# Recognition of a strand and turn on 1,4-dihydroxy-2-naphthoyl-CoA hydrolase

A histidine marked this site on 1,4-dihydroxy-2-naphthoyl-CoA hydrolase. It stood at the start of a strand, just past a turn bearing two arginines and close to several exposed valines. A 68-residue minibinder was varied against this surface, each variant being made from the incumbent, the best design up to that point. Nothing was tested in the laboratory: all structures and effects on binding were computed.

Target sequence: MIWRREVNLEALNKMGADNMVEHVGIVFTRIDDNELEATMPVDNRTRQPFGLLHGGASVVLAETLGSVAGYLCTEGEQKIVGLEVNANHLRSAREGIVRGVCKAVHVGRRHQVWQIEISDEQGRLCCTSRLTTAVV

Starting binder: SPYYPDWSEEDNKAYMREFSSWLYRNIIEPLGKSDEEFREDMRDDFEDELSPEEIEKILDEVLKEVKQ

This is the structural model for those sequences.
């Protein structure tokens, strides 16, 4: 298990209350020994003007997953800040939900790298993203 | 790498080289951090995966390459 903090889905979802995470409908759904999973709706909160899931909304999901996973790997008063996020948008989504799964590539004392894969309800890959964070 | 348990020692070295090179070009240099601050950050990041001697050798090579 890579987490250095107590892990609890209810607490993670409470942390997302009253901020952007709740505003776009992100819900954490699974936390295993080395993975974090969340969903996000495809609706008027997250669609771009032509009715498809906004690529930027996918990046919000990826950044949220990686930043929360990164935070769970820290201790005490340490915090996580994003340094770089990149994304490849491979398949559109028009309705339903998307599911993001976040896995660690590197968890150092100063920097972390997270890989996020976002899929539609049929399990088809919609977006791949990599997030680099710093521990402050 | 505990995150990729199938990684060999050579995989860990290759990854450190790639990550530290990227970090130097995109973060360290633009922020004006010193080479010593960069080395200390990389020692902290990779001390659980590689020996101190391997880390310093990689950093010597990366710094030579990124300054060309």
């Amino acid at each position: 298990m890579i987490w250095r903090r107590e892990v609890n889905l209810e607490a993670l979802n409470k942390m997302g209350a009253d901020n952007m995470v709740e505003h776009v409908g992100i819900v954490f759904t699974r936390i295993d020994d080395n993975e974090l999973e969340a969903t996000m709706p495809v609706d008027n909160r997250t669609r771009q003007p032509f009715g498809l899931l906004h690529g930027g909304a996918s990046v919000v999901l990826a950044e949220t997953l990686g930043s929360v996973a990164g935070y769970l790997c820290t201790e005490g008063e340490q915090k996580i800040v994003g340094l770089e996020v990149n994304a490849n948008h491979l398949r559109s989504a028009r309705e339903g939900i998307v599911r993001g799964v976040c896995k660690a590539v590197h968890v150092g004392r100063r920097h972390q790298v997270w890989q996020i894969e976002i899929s539609d309800e049929q399990g088809r890959l919609c977006c791949t993203s990599r997030l680099t964070t710093a521990v402050v | 790498s505990p995150y990729y348990p199938d990684w060999s020692e050579e995989d860990n070295k290759a990854y450190m080289r790639e990550f530290s090179s990227w970090l130097y070009r995109n973060i360290i240099e633009p922020l004006g951090k010193s080479d010593e601050e960069f080395r200390e950050d990389m020692r902290d990041d990779f001390e659980d995966e590689l020996s101190p001697e391997e880390i310093e050798k990689i950093l010597d090579e990366v710094l030579k390459e990124v300054k060309q």

That histidine was His111. In the starting complex, the binder's first helix lay against it and the neighboring strands, while the second helix met the target's turn, Gly108 to Arg110. The binder's N-terminal loop rested on target Ala104 and Val105.

## The helices and their flanking loops

The paired swaps I27R and L31F ranked far lower than the starting design. In the binder's first helix, Ile27 had rested on target Leu83, while Leu31 had made no lasting contact. The variant could not be placed reliably on the target. Arginine would plausibly be a poor partner for leucine, but its effect could not be separated from that of the phenylalanine.

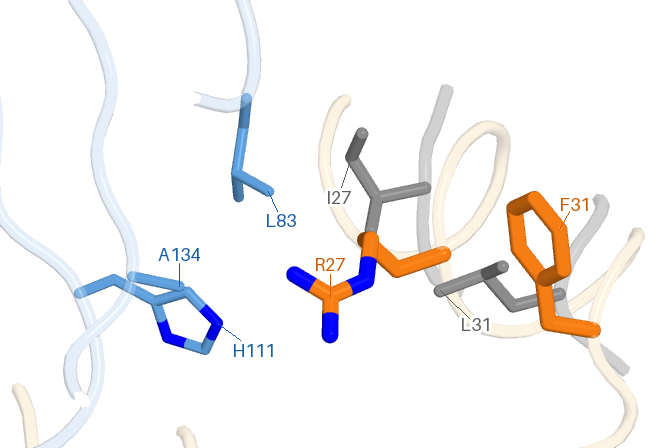
I27R and L31F are shown near target Leu83, His111 and Ala134, with old side chains in gray, new ones in orange and target residues in blue. In every panel, a dashed line is a polar contact in that particular model; some don't hold up in repeat predictions, and the text doesn't count them.

D45Y, in the second helix, was predicted to destabilize the complex severely. Binder Asp45 had hydrogen-bonded to the backbone of target Arg109, Arg110 and His111, and to the His111 side chain. With tyrosine there, no dependable binding mode emerged. A compact carboxylate suits a turn that offers backbone NH groups, and a bulky, neutral ring probably could not reproduce that fit.

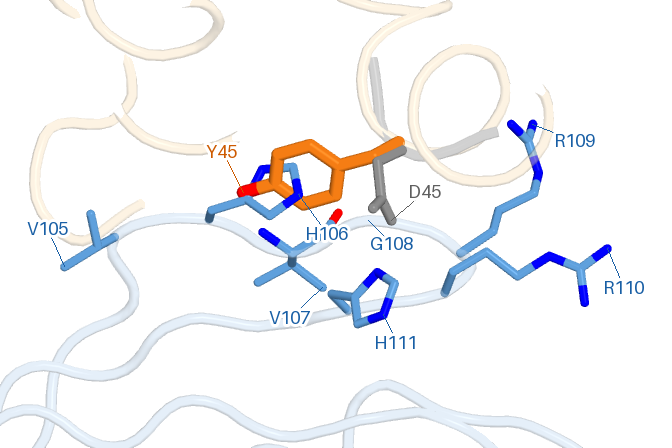
D45Y, overlaid on the earlier pose, is shown with target residues Val105 through His111.

Predicted affinity was lower with Y15M and D41E. In the first helix, binder Tyr15 had covered target Val105 and His106, whereas methionine reached only His106. In the second, Glu41 preserved the aspartate's salt bridge to target Arg110 and its contact with His111. Binder Tyr4 also gained a hydrogen bond to the backbone of target Ala104. Reduced packing at position 15 seemed the likelier cost, although neither swap was tried alone.

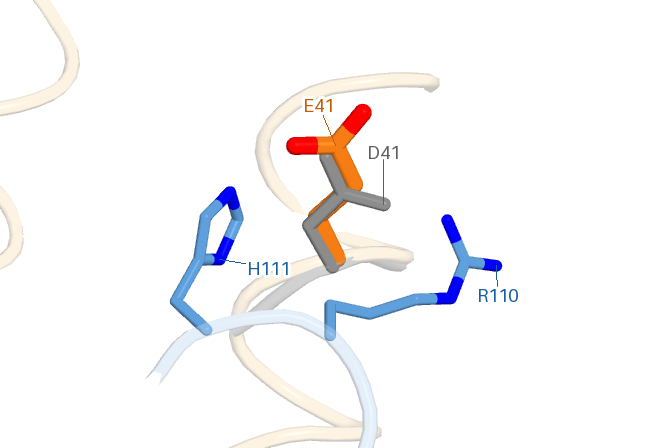
D41E is shown beside target Arg110 and His111.

Combining S1Y with I27V was computed to be highly unfavorable. Binder Ser1 had only grazed target Val105, and Ile27 had met Leu83. The variant's position on the target was uncertain. Valine may have been too short for the leucine, or the terminal tyrosine may have been hard to accommodate.

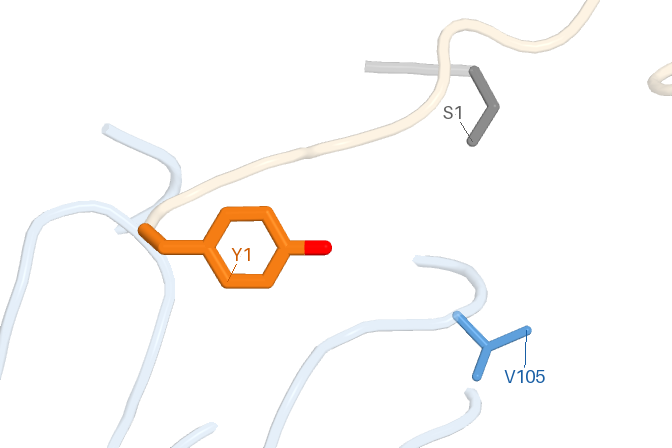
S1Y, overlaid on the earlier pose, is shown near target Val105.

A variant carrying L23T and E47D ranked far below the incumbent. Binder Leu23, in the first helix, had lain against target His111, and Glu47, in the loop after the second helix, had paired with target Arg109. No trustworthy arrangement was found for the variant. Threonine offers less nonpolar surface and aspartate holds its charge on a shorter arm, so either contact might have suffered.

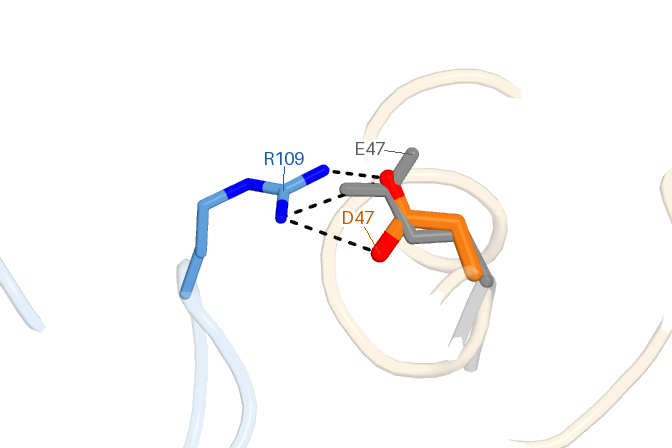
E47D is shown with target Arg109.

I27V together with F46D was predicted to be strongly deleterious. The swaps shortened the binder side chain facing target Leu83 and put a carboxylate in place of the second-helix ring that had leaned on target His106. The resulting complex was too uncertain to read new contacts from. Both variants containing Val27 had fared badly, but each carried another swap, so the valine's share remained unknown.

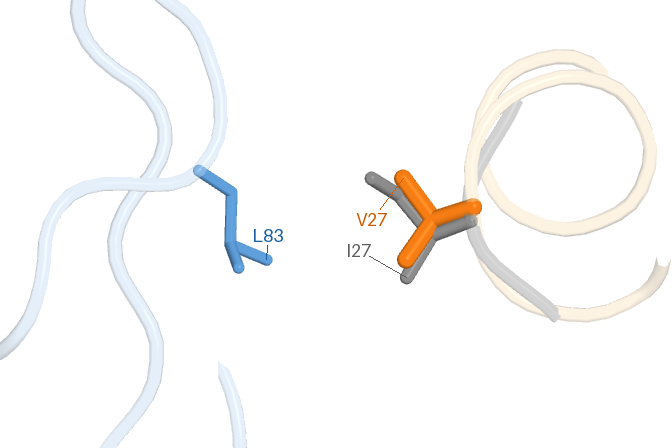
I27V, overlaid on the earlier pose, is shown against target Leu83.

## The target strand around Val105 and His106

Y3H, in the binder's N-terminal loop, ranked lower than the incumbent, which was still the starting design. Tyrosine had touched target Ala104. Histidine instead lay against Val105 and His106 and hydrogen-bonded to their backbone. These added contacts did not explain the decline, though a polar group must give up bonds to water to make new ones.

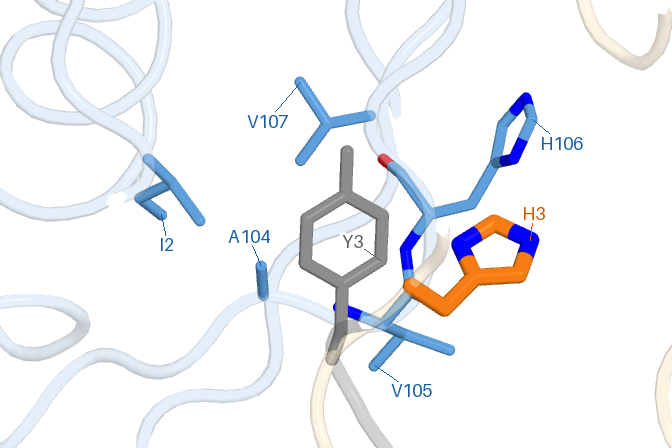
Y3H is shown with target Ile2 and Ala104 through Val107.

At the same position, Y3D was computed to be unfavorable. The aspartate left target Ala104 for Met1 and Ile2, contacting both and bonding to their backbone. As with histidine, new hydrogen bonds apparently did not repay the loss of the tyrosine.

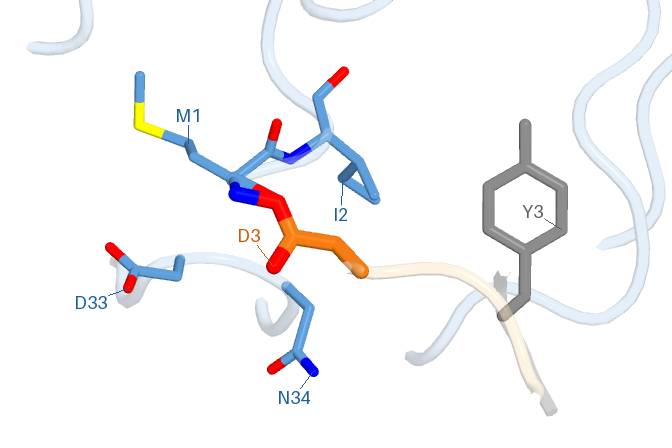
Y3D is shown near target Met1, Ile2, Asp33 and Asn34, with the old binder overlaid on the new pose.

Y15F was predicted to stabilize the complex, and this variant became the incumbent. Binder Phe15 kept the tyrosine's contacts with target Val105 and His106 and added Val113. Removing the hydroxyl probably let the ring settle more closely against the two valines, whose side chains offer no hydrogen-bonding partner.

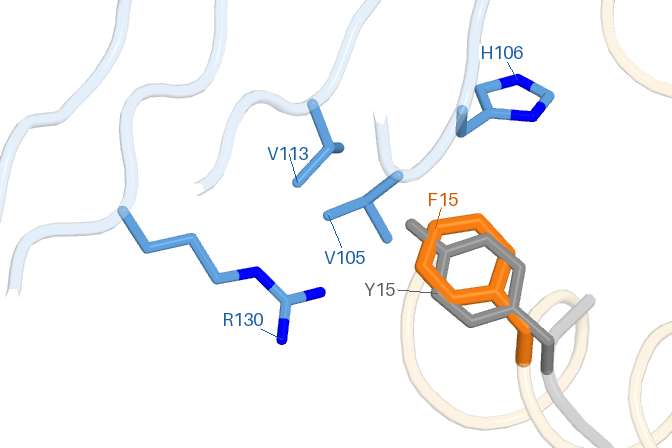
Y15F is shown among target Val105, His106, Val113 and Arg130.

With F15L, predicted affinity was much lower than that of the new incumbent. Leucine only brushed target Val105 and His106 and lost Val113, and a new contact between binder Tyr3 and target Val107 did not compensate. Taken with the earlier methionine variant, this suggested that hydrophobicity alone was insufficient at position 15, where the reach and flat face of a ring appeared to matter.

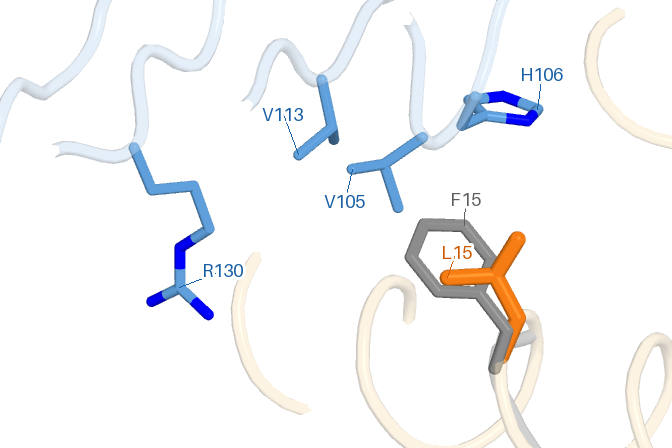
F15L is shown with target Val105, His106, Val113 and Arg130.

## The center of the interface and its rims

The pair L23M and E47R was predicted to be deleterious. Binder Met23 still lay against target His111, but Arg47 replaced the salt bridge to target Arg109 with a close approach of two positive charges. A backbone hydrogen bond between binder Asp44 and that arginine also disappeared. Repulsion was a reasonable explanation, although the methionine may have contributed.

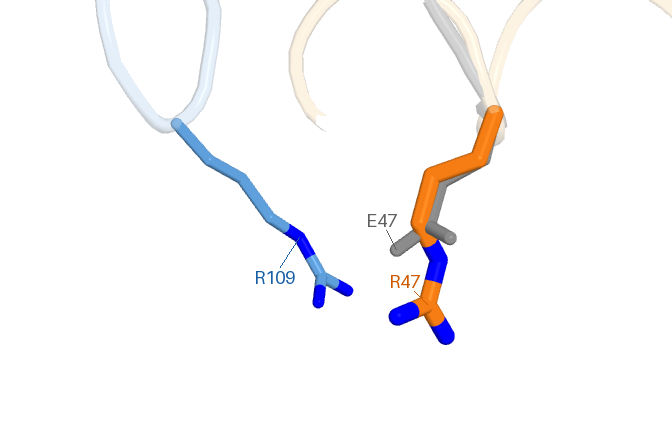
E47R is shown next to target Arg109.

Y3I with F19Y ranked far lower. Binder Tyr3 touched target Ile2 in this incumbent, and isoleucine kept that contact while adding Ala104 and Val107. In the first helix, Tyr19 retained the phenylalanine's contacts with target His111 and Val113 but lost Thr132. Binder Asp44 again lost its backbone hydrogen bond to target Arg109. A hydroxyl may have been unwelcome in the packed center, but the two swaps were not separated.

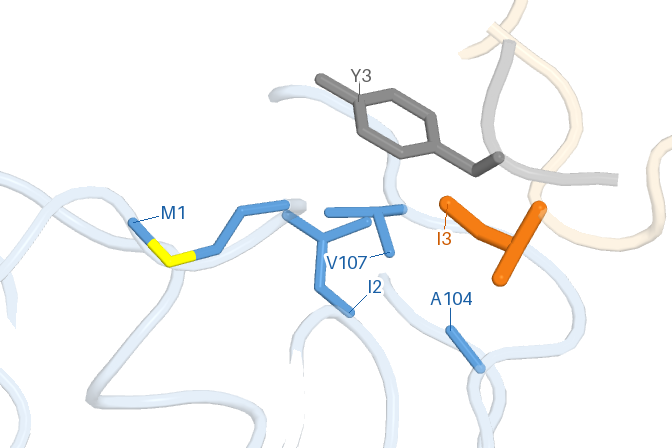
Y3I is shown with target Met1, Ile2, Ala104 and Val107.

P5K and W7R, both in the N-terminal loop, were together computed to be highly favorable and were carried forward with Phe15. Binder Trp7 had rested on target Val105, whereas Arg7 hydrogen-bonded to that residue's backbone. Neither proline nor lysine at position 5 made a persistent contact. Binder Tyr3 moved from target Ile2 to Lys103, Val105 and Gln115, while target Arg109 lost its backbone hydrogen bond with binder Asp44 and its salt bridge with binder Asp48.

Arginine can donate hydrogen bonds to an exposed strand carbonyl, and removing a proline frees the backbone. Either change, or both, may have helped the loop lie along the target strand.

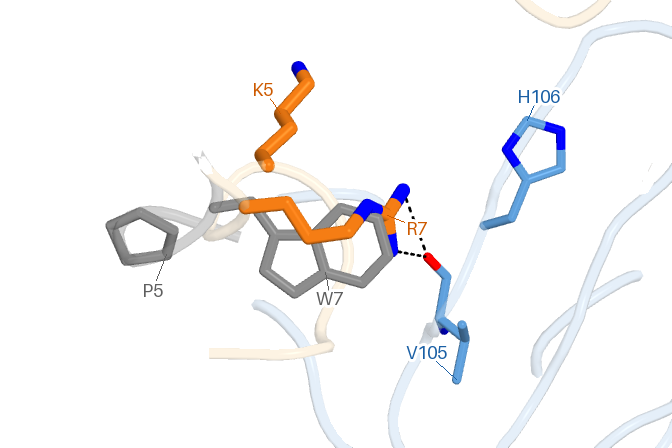
W7R and P5K are shown with target Val105 and His106.

Introducing L23K and I27E into this incumbent was predicted to destabilize the complex greatly. Binder Lys23 kept the leucine's contact with target His111 and added a hydrogen bond to it. Glu27 lost target Leu83 and scarcely reached His111, while binder Trp22 picked up the Leu83 contact. Partly burying two charged groups where aliphatic side chains had been probably cost more than the hydrogen bond returned.

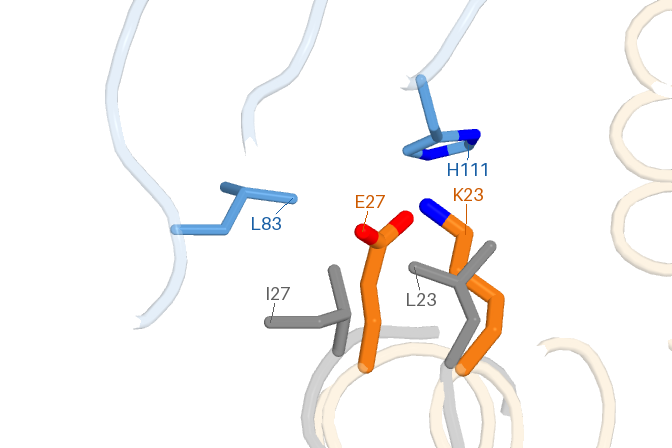
L23K and I27E are shown facing target Leu83 and His111.

D44E, in the second helix, was predicted to be neutral, and the incumbent was retained. Aspartate had formed salt bridges with target Arg109 and Arg110, whereas glutamate engaged only Arg110. This position appeared to tolerate either length of acidic side chain.

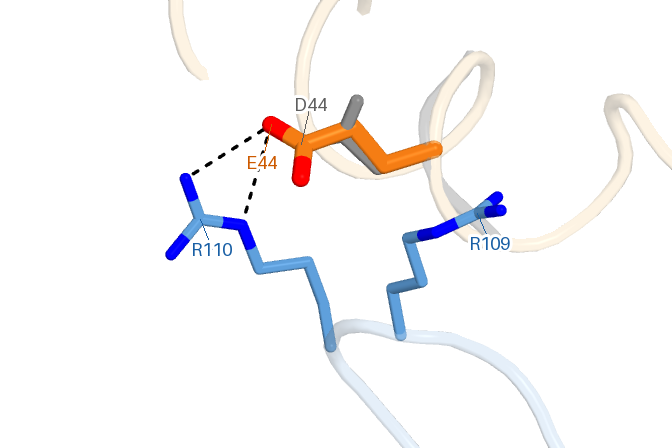
D44E is shown beside target Arg109 and Arg110.

Predicted affinity was far lower for R7M combined with E47P. Neither new binder residue held a steady contact, so the hydrogen bond to the backbone of target Val105 and the salt bridge to target Arg109 were both gone. Binder Tyr4 also lost its backbone pairing with target Ala104 and Val105, and Tyr3 left target Gln115. New packing by binder Met16, Phe19 and Asp45 on target His106 did not make up the difference. The result fitted a role for Arg7 in securing the loop, but the proline could also have been responsible.

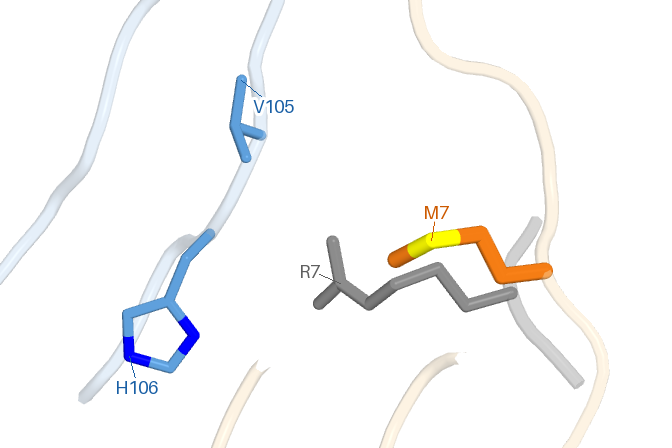
R7M is shown near target Val105 and His106.

## The interface as a whole

The best design carried P5K, W7R and Y15F. It ranked far higher than the start, and its interface was predicted with confidence.

Final binder: SPYYKDRSEEDNKAFMREFSSWLYRNIIEPLGKSDEEFREDMRDDFEDELSPEEIEKILDEVLKEVKQ

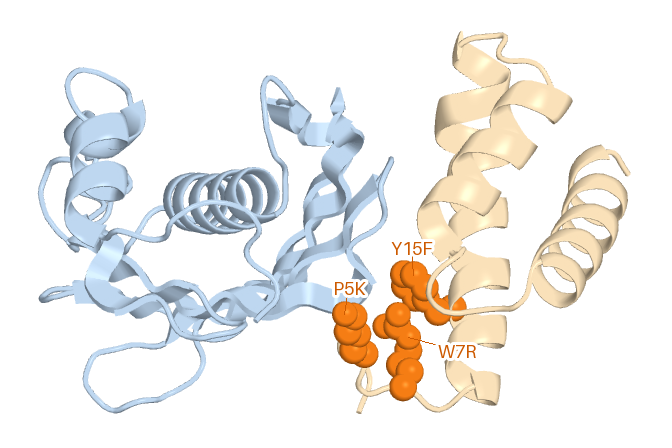
The whole final complex is shown with the target in pale blue, the binder in pale orange and the side chains changed by P5K, W7R and Y15F as orange spheres.

Over the target's strands, the predictions favored a nonpolar helical face. The clearest preference was for phenylalanine at binder position 15, against target Val105, His106 and Val113, where tyrosine ranked lower and leucine far lower. Binder Phe19 and Leu23 covered target His111, and Ile27 met Leu83, though support for these three came only from paired swaps. Binder Trp22, on target Glu84 and Thr132, was never varied.

At the arginine-bearing turn, the predictions favored acidic side chains: Asp45 to bond with the target backbone and His111, and carboxylates at binder positions 41, 44 and 47 to meet the arginines. Beside them, binder Phe46 supplied a ring for target His106. Along the target strand from Lys103 to Val107, the preferred binder loop kept Tyr3, paired backbones through Tyr4, and carried Lys5 and Arg7 together.

The predictions weighed against designs that put charges on the nonpolar face, shrank its side chains, placed histidine or aspartate at position 3, set a positive charge beside target Arg109, or replaced binder Asp45 with a bulky ring.